User: The target is methylated-DNA--protein-cysteine methyltransferase from Betaproteobacteria.

Target sequence: MPRPDQYPEYQAVIATPVGPIGLAADGDVLVRLDFLPESLPLRPTQSAILREVERQLHAWFADPDVVFDIPWRADGSPHQQRVWQAIYAIGVGKTRTYAEIAHEVGSVARAVGGACGMNPIPIIIPCHRVVAANGLGGFNANRNGRDWLPIKRWLLTHEMQDLFAGESRGA

Starting nanobody, numbered sequentially along the chain: QLQLVESGGGLVQAGGSMRLSCAASRNIGDAQLGWHRQAPGKQRELVAKIVLFFPDYADSVKGRFTISRDNTKNTVYLQMNSLKVEDTAVYYCAAGWRDPKKIYWGQGTQVTVSS

Here is the predicted structure of the unmutated complex.
Amino acid sequence: MPRPDQYPEYQAVIATPVGPIGLAADGDVLVRLDFLPESLPLRPTQSAILREVERQLHAWFADPDVVFDIPWRADGSPHQQRVWQAIYAIGVGKTRTYAEIAHEVGSVARAVGGACGMNPIPIIIPCHRVVAANGLGGFNANRNGRDWLPIKRWLLTHEMQDLFAGESRGA
Amino acid sequence: QLQLVESGGGLVQAGGSMRLSCAASRNIGDAQLGWHRQAPGKQRELVAKIVLFFPDYADSVKGRFTISRDNTKNTVYLQMNSLKVEDTAVYYCAAGWRDPKKIYWGQGTQVTVSS
Repeated sequence: MPRPDQYPEYQAVIATPVGPIGLAADGDVLVRLDFLPESLPLRPTQSAILREVERQLHAWFADPDVVFDIPWRADGSPHQQRVWQAIYAIGVGKTRTYAEIAHEVGSVARAVGGACGMNPIPIIIPCHRVVAANGLGGFNANRNGRDWLPIKRWLLTHEMQDLFAGESRGA
Repeated sequence: QLQLVESGGGLVQAGGSMRLSCAASRNIGDAQLGWHRQAPGKQRELVAKIVLFFPDYADSVKGRFTISRDNTKNTVYLQMNSLKVEDTAVYYCAAGWRDPKKIYWGQGTQVTVSS
């Protein structure tokens, strides 16, 4: 169950290809992006910052090469901050393993997975790009009543742009 | 810059099984992977692919062939079961990246299925 103080009121709930996304800002800074159940009603963006976040998210869902330019803040422990910074550096269409991130930041894979699950702004901090050596990984696979793994698969597939799509021309 | 070396091909009886391996000269953990084949007198065709961890197959091999990868060994596999004479071909391993778009090919391994 999420902590009450970690469940901010969403100022906007927007429709996306991966379902409703809840957004919250603190002043002019994005602080929350959550994948929400389909049952949650949409709520239009009503602030300049969240209108711009929506615009850039829409552009990114249309083209994964769009580079976000959104002021954001992700509050957390020193360990979480180190993990999120390492994740932020992973480029579109690339992945890193939990073990590789752990080695880089002086941690262990399970703790990196925990920090991924506590990421307050997925997509912007691209935790979907962190995978297990031989699979998507299952750390914090269900949050806010949403199964994260289909969303993670969708985001990764969007970014990978299948190279072999036009080559299977059988007789 | 990337070398792919197929192995495991040879002669097999129809109904039999064979496993192909493809060893990569460097880390392919973020690559898209494929097995293609070219039968005599035919165009090369995709047999199986993995984009990240998600396999997909040509209709002619679904249920009989399985692609897999082991990123810790920089290796991709093709398990071929219930082989048919029409599976006879040179099988090629492929690995590629989107940016810059580049696909690397192995030299191929012959699979011959006898009736």

Reply: All structures and binding changes here come from a model's prediction of each variant's interface, not from measurement.

User: What does the nanobody mutation p.Leu52Ile do in the first trial?

Reply: Predicted binding is unchanged. In CDR2, Leu52 rests against target Leu156, and isoleucine keeps that contact while also reaching Met160. Either hydrophobic shape seems to suit this patch. The starting design remains the incumbent.

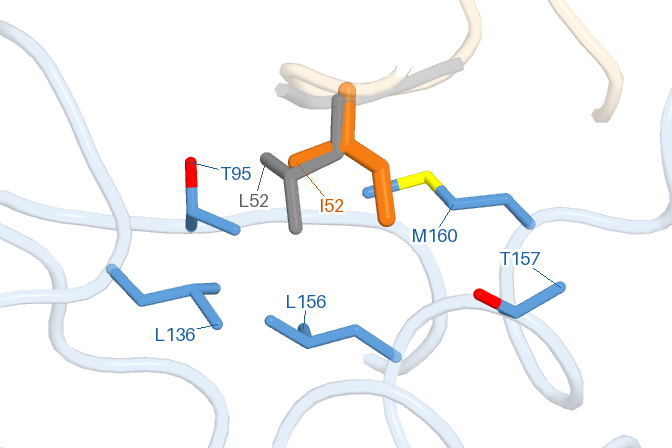
The p.Leu52Ile site, with the old side chain gray, the new one orange, and target residues including Leu156 and Met160 blue. These views use one predicted model apiece and draw its polar contacts as dashes; the discussion ignores those that don't recur across predictions.

User: What about p.Gln32Ile in CDR1?

Reply: Predicted affinity is lower. Gln32 hydrogen-bonds to the target backbone at Met160 and Leu163. Isoleucine lies against both residues and Phe164, but its side chain cannot form those bonds. That loss probably outweighs a new backbone hydrogen bond from binder Asp99 to target Lys94, and glutamine stays.

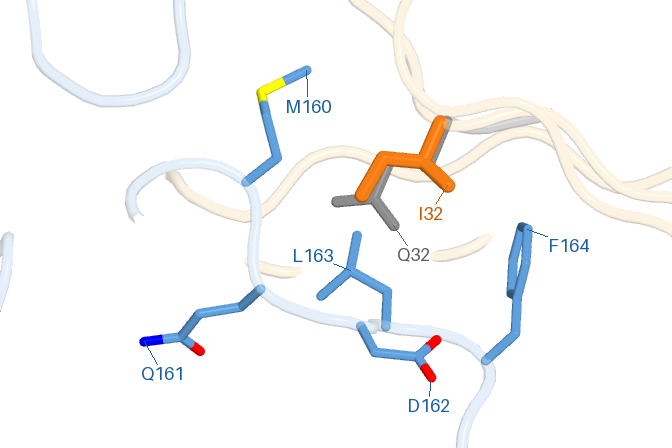
The p.Gln32Ile site beside target Met160 through Phe164.

User: How does p.Asp30Asn fare?

Reply: It is computed to be neutral and is not kept. Asp30 in CDR1 only grazes target Lys94 and Met160, and asparagine has no stable partner, so there seems little to lose in this design.

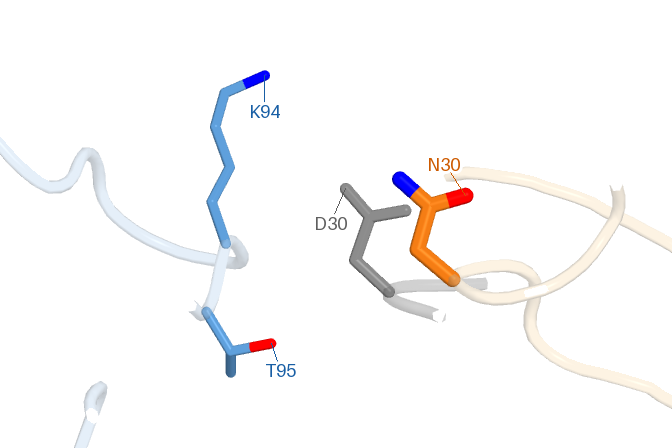
The p.Asp30Asn site with target Lys94 and Thr95.

User: And p.Arg98Tyr in CDR3?

Reply: Predicted affinity is about the same, so arginine stays. Arg98 forms a salt bridge with target Asp65, hydrogen-bonds to the Glu159 backbone and touches Met160 and Gln161. Tyrosine engages only Gln161, through packing and a hydrogen bond. That bond, with a new contact between binder Leu52 and target Thr95, may offset the losses.

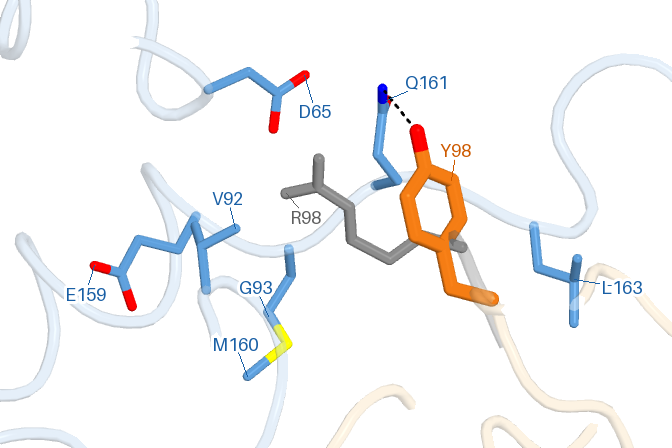
The p.Arg98Tyr site with target Asp65, Glu159 and Gln161.

User: What happens with p.Phe54Leu?

Reply: Predicted binding is unchanged, and the incumbent stands. The CDR2 phenylalanine sits against target Leu136 and Arg153, whereas the smaller leucine just brushes Arg153. New hydrogen bonds from framework Glu45 and Leu46 to the target backbone at Gly170 and Ser168 may compensate.

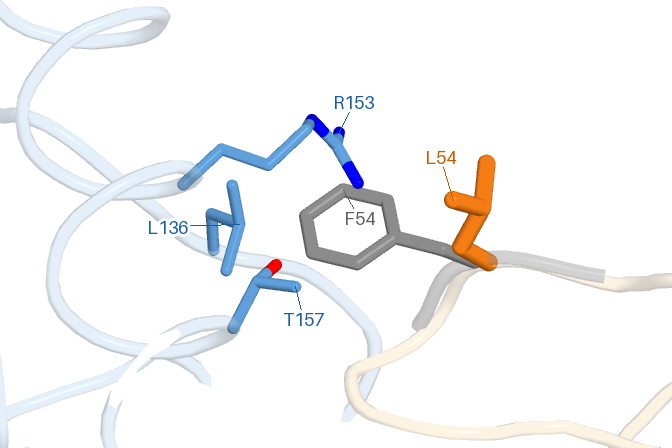
The p.Phe54Leu site with target Leu136, Arg153 and Thr157.

User: What does p.Gly29Arg do?

Reply: Predicted affinity is higher. Gly29 in CDR1 has no lasting target contact, while the long, positive arginine reaches target Glu100 to form a salt bridge. Neighboring binder Asp30 also settles against target Lys94 and hydrogen-bonds to the side chain and backbone of Thr95. The gain plausibly comes from anchoring this stretch of loop, despite some lost packing elsewhere. This variant becomes the incumbent.

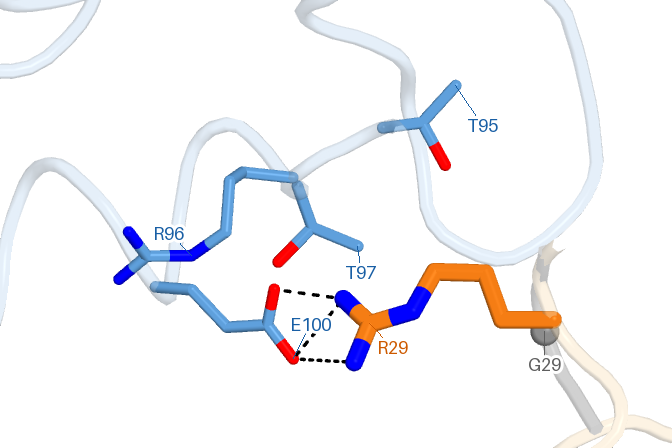
The p.Gly29Arg site with target Thr95, Arg96 and Glu100.

User: How does p.Arg98Gln compare with that incumbent?

Reply: It is expected to make little difference and is not adopted. Glutamine gives up arginine's salt bridge to target Asp65 but stays against Met160 and Gln161. Salt bridges appear from binder Lys101 to target Asp65 and from binder Arg44 to target Glu167, perhaps covering the loss.

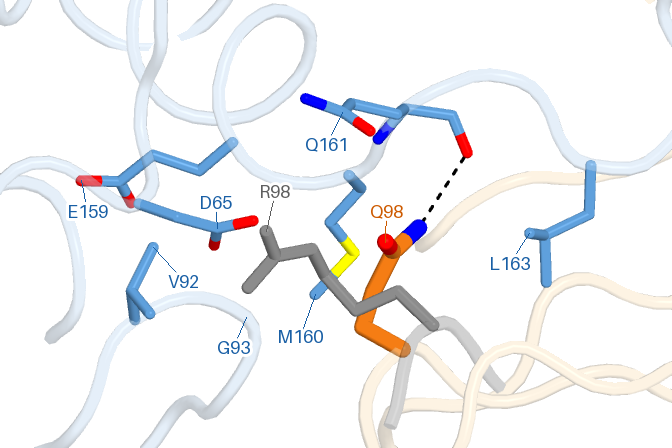
The p.Arg98Gln site with target Asp65, Met160 and Gln161.

User: And p.Lys101Thr?

Reply: Predicted binding is unchanged, so lysine remains. Lys101 in CDR3 leans on target Leu163, which the shorter threonine hardly reaches. That contact apparently contributes little.

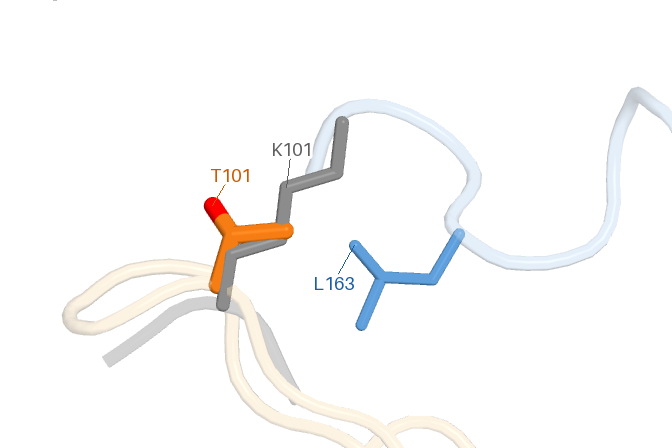
The p.Lys101Thr site beside target Leu163.

User: What comes of p.Ile103Arg?

Reply: The mutation is computed to be neutral. Ile103 in CDR3 contacts target Leu163 and Phe164. Arginine keeps Phe164, loses Leu163 and pairs with the negative Glu167, which looks like an even trade of hydrophobic packing for a salt bridge. The incumbent keeps isoleucine.

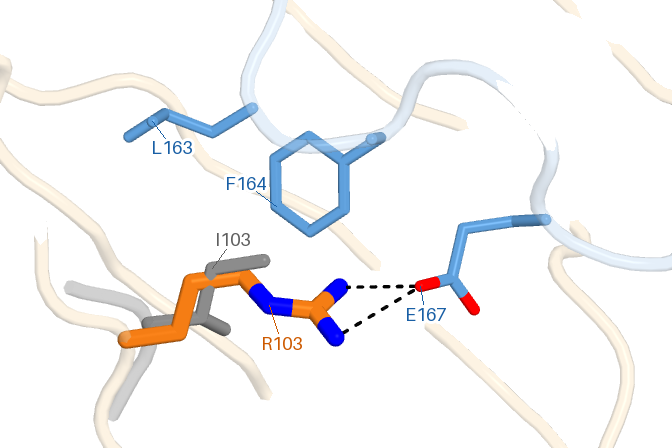
The p.Ile103Arg site with target Leu163, Phe164 and Glu167.

User: What about p.Val51Ile in CDR2?

Reply: Predicted binding is improved. Valine touches target Met160, and isoleucine, one carbon larger, extends to Asp162 as well, probably filling the space more fully. Framework His36 also gains packing and a hydrogen bond with target Glu167. Ile51 joins Arg29 in the incumbent.

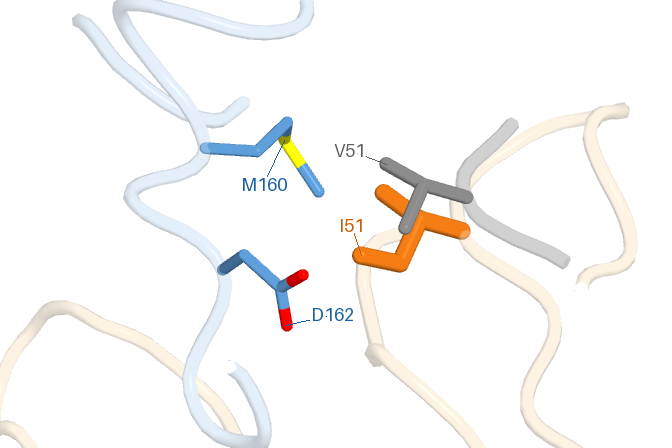
The p.Val51Ile site with target Met160 and Asp162.

User: How does the trial of p.Leu33Arg go?

Reply: This mutation is expected to hurt and is dropped. Both side chains at this CDR1 position only skim target Phe164, so direct contacts do not explain the result. The effect may be indirect: binder His36 loses its packing against target Glu167, and binder Arg98 its hydrogen bond to target Gln161.

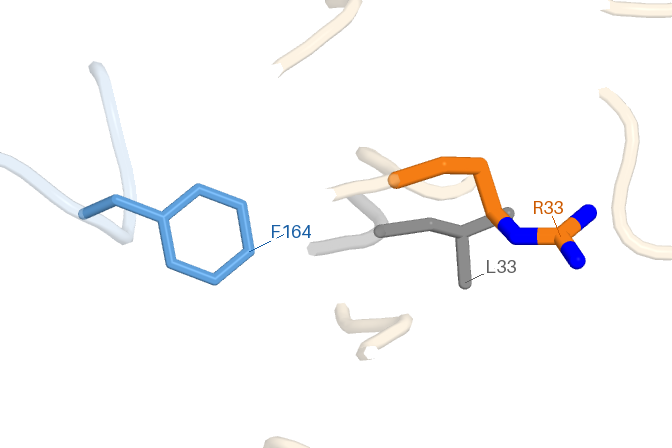
The p.Leu33Arg site near target Phe164.

User: And p.Asp56Tyr?

Reply: It is computed to be unfavorable. In the incumbent, Asp56 of CDR2 forms a salt bridge with target Arg169. Tyrosine lies against Arg169 and Gly170 but has no charge to offer, and framework Glu45 loses contacts with those same target residues. Charge pairing seems to suit this spot better than aromatic bulk, so aspartate stays.

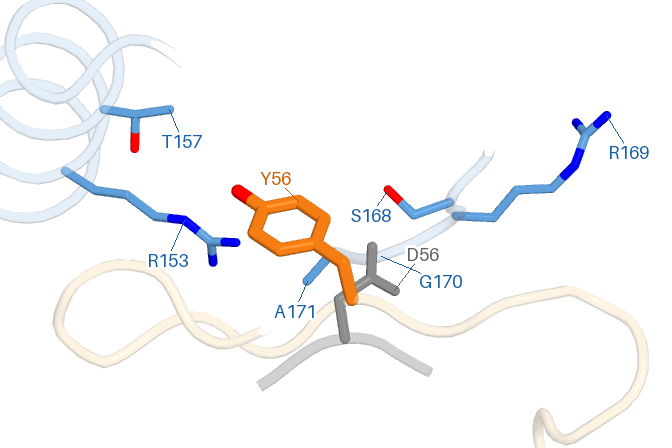
The p.Asp56Tyr site with target Ser168 through Ala171.

User: What does p.Ile28Leu do?

Reply: It is expected to help. Neither residue at this CDR1 position makes a steady target contact, but with leucine, binder Arg29 gains a hydrogen bond to the backbone of target Thr95, and binder Asp30 packs against that threonine. Leucine may let the loop present its neighbors better. The incumbent now carries Leu28, Arg29 and Ile51.

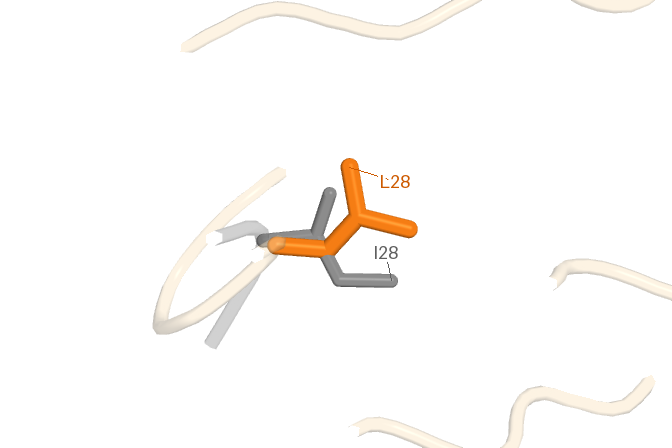
The p.Ile28Leu site, with no target residue close enough to be drawn.

User: How does p.Arg98Gln fare on this incumbent?

Reply: Here predicted affinity is lower, and arginine is retained. Glutamine hydrogen-bonds to the target backbone at Glu159 and Gln161 but loses the Asp65 salt bridge and the packing against Val92 and Gly93. The replacement salt bridges of the earlier trial are not gained this time, which may explain the different outcome.

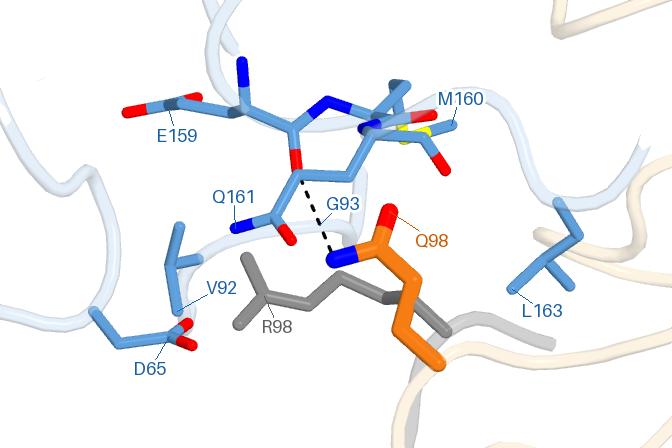
The p.Arg98Gln site with target Asp65, Val92, Gly93 and Glu159.

User: What about p.Trp97Val?

Reply: Predicted binding is reduced, so tryptophan stays. Either residue makes only glancing contact with target Leu163, which leaves the drop without a direct explanation. The large ring may support the shape of CDR3, since with valine the adjacent Arg98 loses contact with target Gly93. Binder Asp30 and His36 lose contacts too.

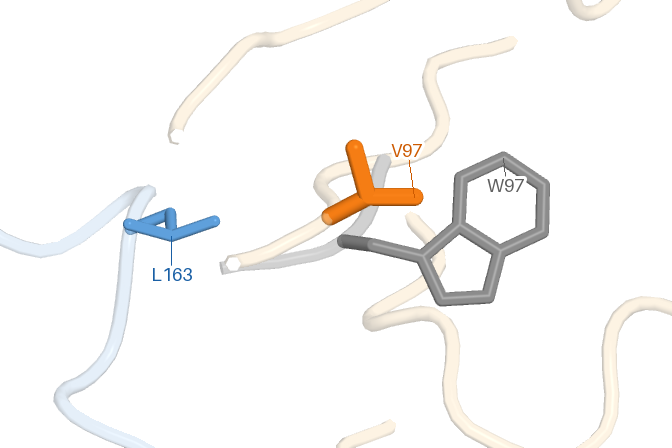
The p.Trp97Val site near target Leu163.

User: And p.Asp30Leu?

Reply: The mutation is computed to be unfavorable and is not kept. Binder Asp30 now nestles against target Lys94 and Thr95, hydrogen-bonding to the threonine's side chain and backbone. Leucine keeps only the Lys94 contact, and its inability to form those bonds is the likely cost.

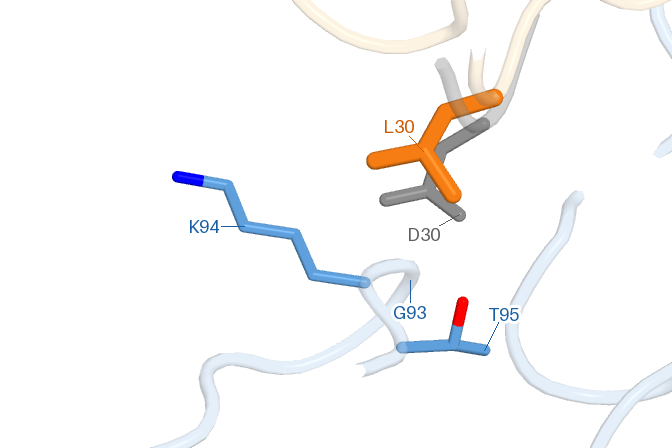
The p.Asp30Leu site with target Gly93, Lys94 and Thr95.

User: What does p.Asp30Asn do in this background?

Reply: Predicted affinity is lower, so aspartate stays. Although polar and similar in size, asparagine also loses target Thr95 and retains only Lys94. The same mutation is neutral in the starting design, suggesting that the carboxylate matters once CDR1 is seated against the target.

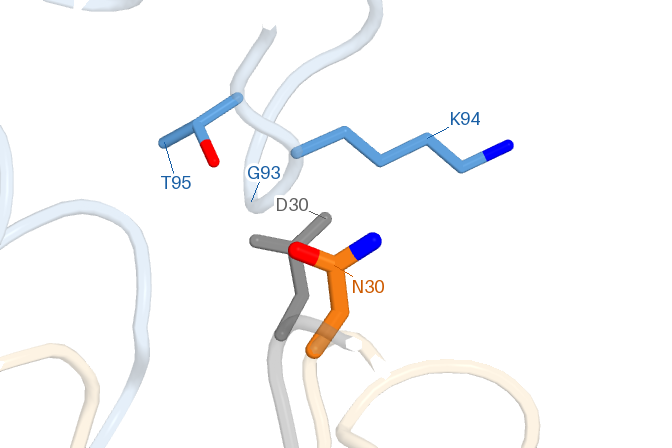
The p.Asp30Asn site with target Gly93, Lys94 and Thr95.

User: Which design ranks best overall?

Reply: It is p.Ile28Leu/p.Gly29Arg/p.Val51Ile, whose predicted binding is greatly improved over the start.

Its sequence: QLQLVESGGGLVQAGGSMRLSCAASRNLRDAQLGWHRQAPGKQRELVAKIILFFPDYADSVKGRFTISRDNTKNTVYLQMNSLKVEDTAVYYCAAGWRDPKKIYWGQGTQVTVSS

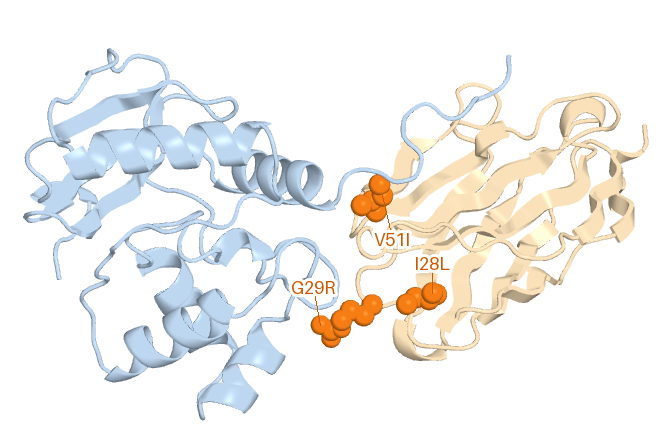
The whole final complex, with the target pale blue, the binder pale orange, and the Leu28, Arg29 and Ile51 side chains as orange spheres.

User: What does this target want from a binder?

Reply: The predictions favor a well-packed center around target Met160 to Phe164. There, binder Gln32 supplies hydrogen bonds to the backbone, Ile51 fits better than valine, Lys49 pairs with target Asp162, and binder His36, Ala94 and Ile103 surround target Phe164. Binder Phe53 covers target Val131 and Asn134 to Leu136, though no trial tests it.

Around that center, they favor complementary charges: binder Arg29, Asp56 and Arg98 facing target Glu100, Arg169 and Asp65, respectively. They also favor aspartate at binder position 30 to hydrogen-bond with target Thr95, with leucine at 28 apparently supporting the loop. Binder positions 52, 54, 101 and 103 tolerate the substitutions tried.

The predictions disfavor replacing the polar contacts of binder Asp30, Gln32 or Asp56 with hydrophobic or aromatic packing. They also disfavor arginine at 33 and valine at 97, even though those positions scarcely meet the target. Asparagine at 30 and glutamine at 98 are tolerated early but reduce predicted binding in the best design, so a neutral mutation needs rechecking whenever the surrounding interface changes.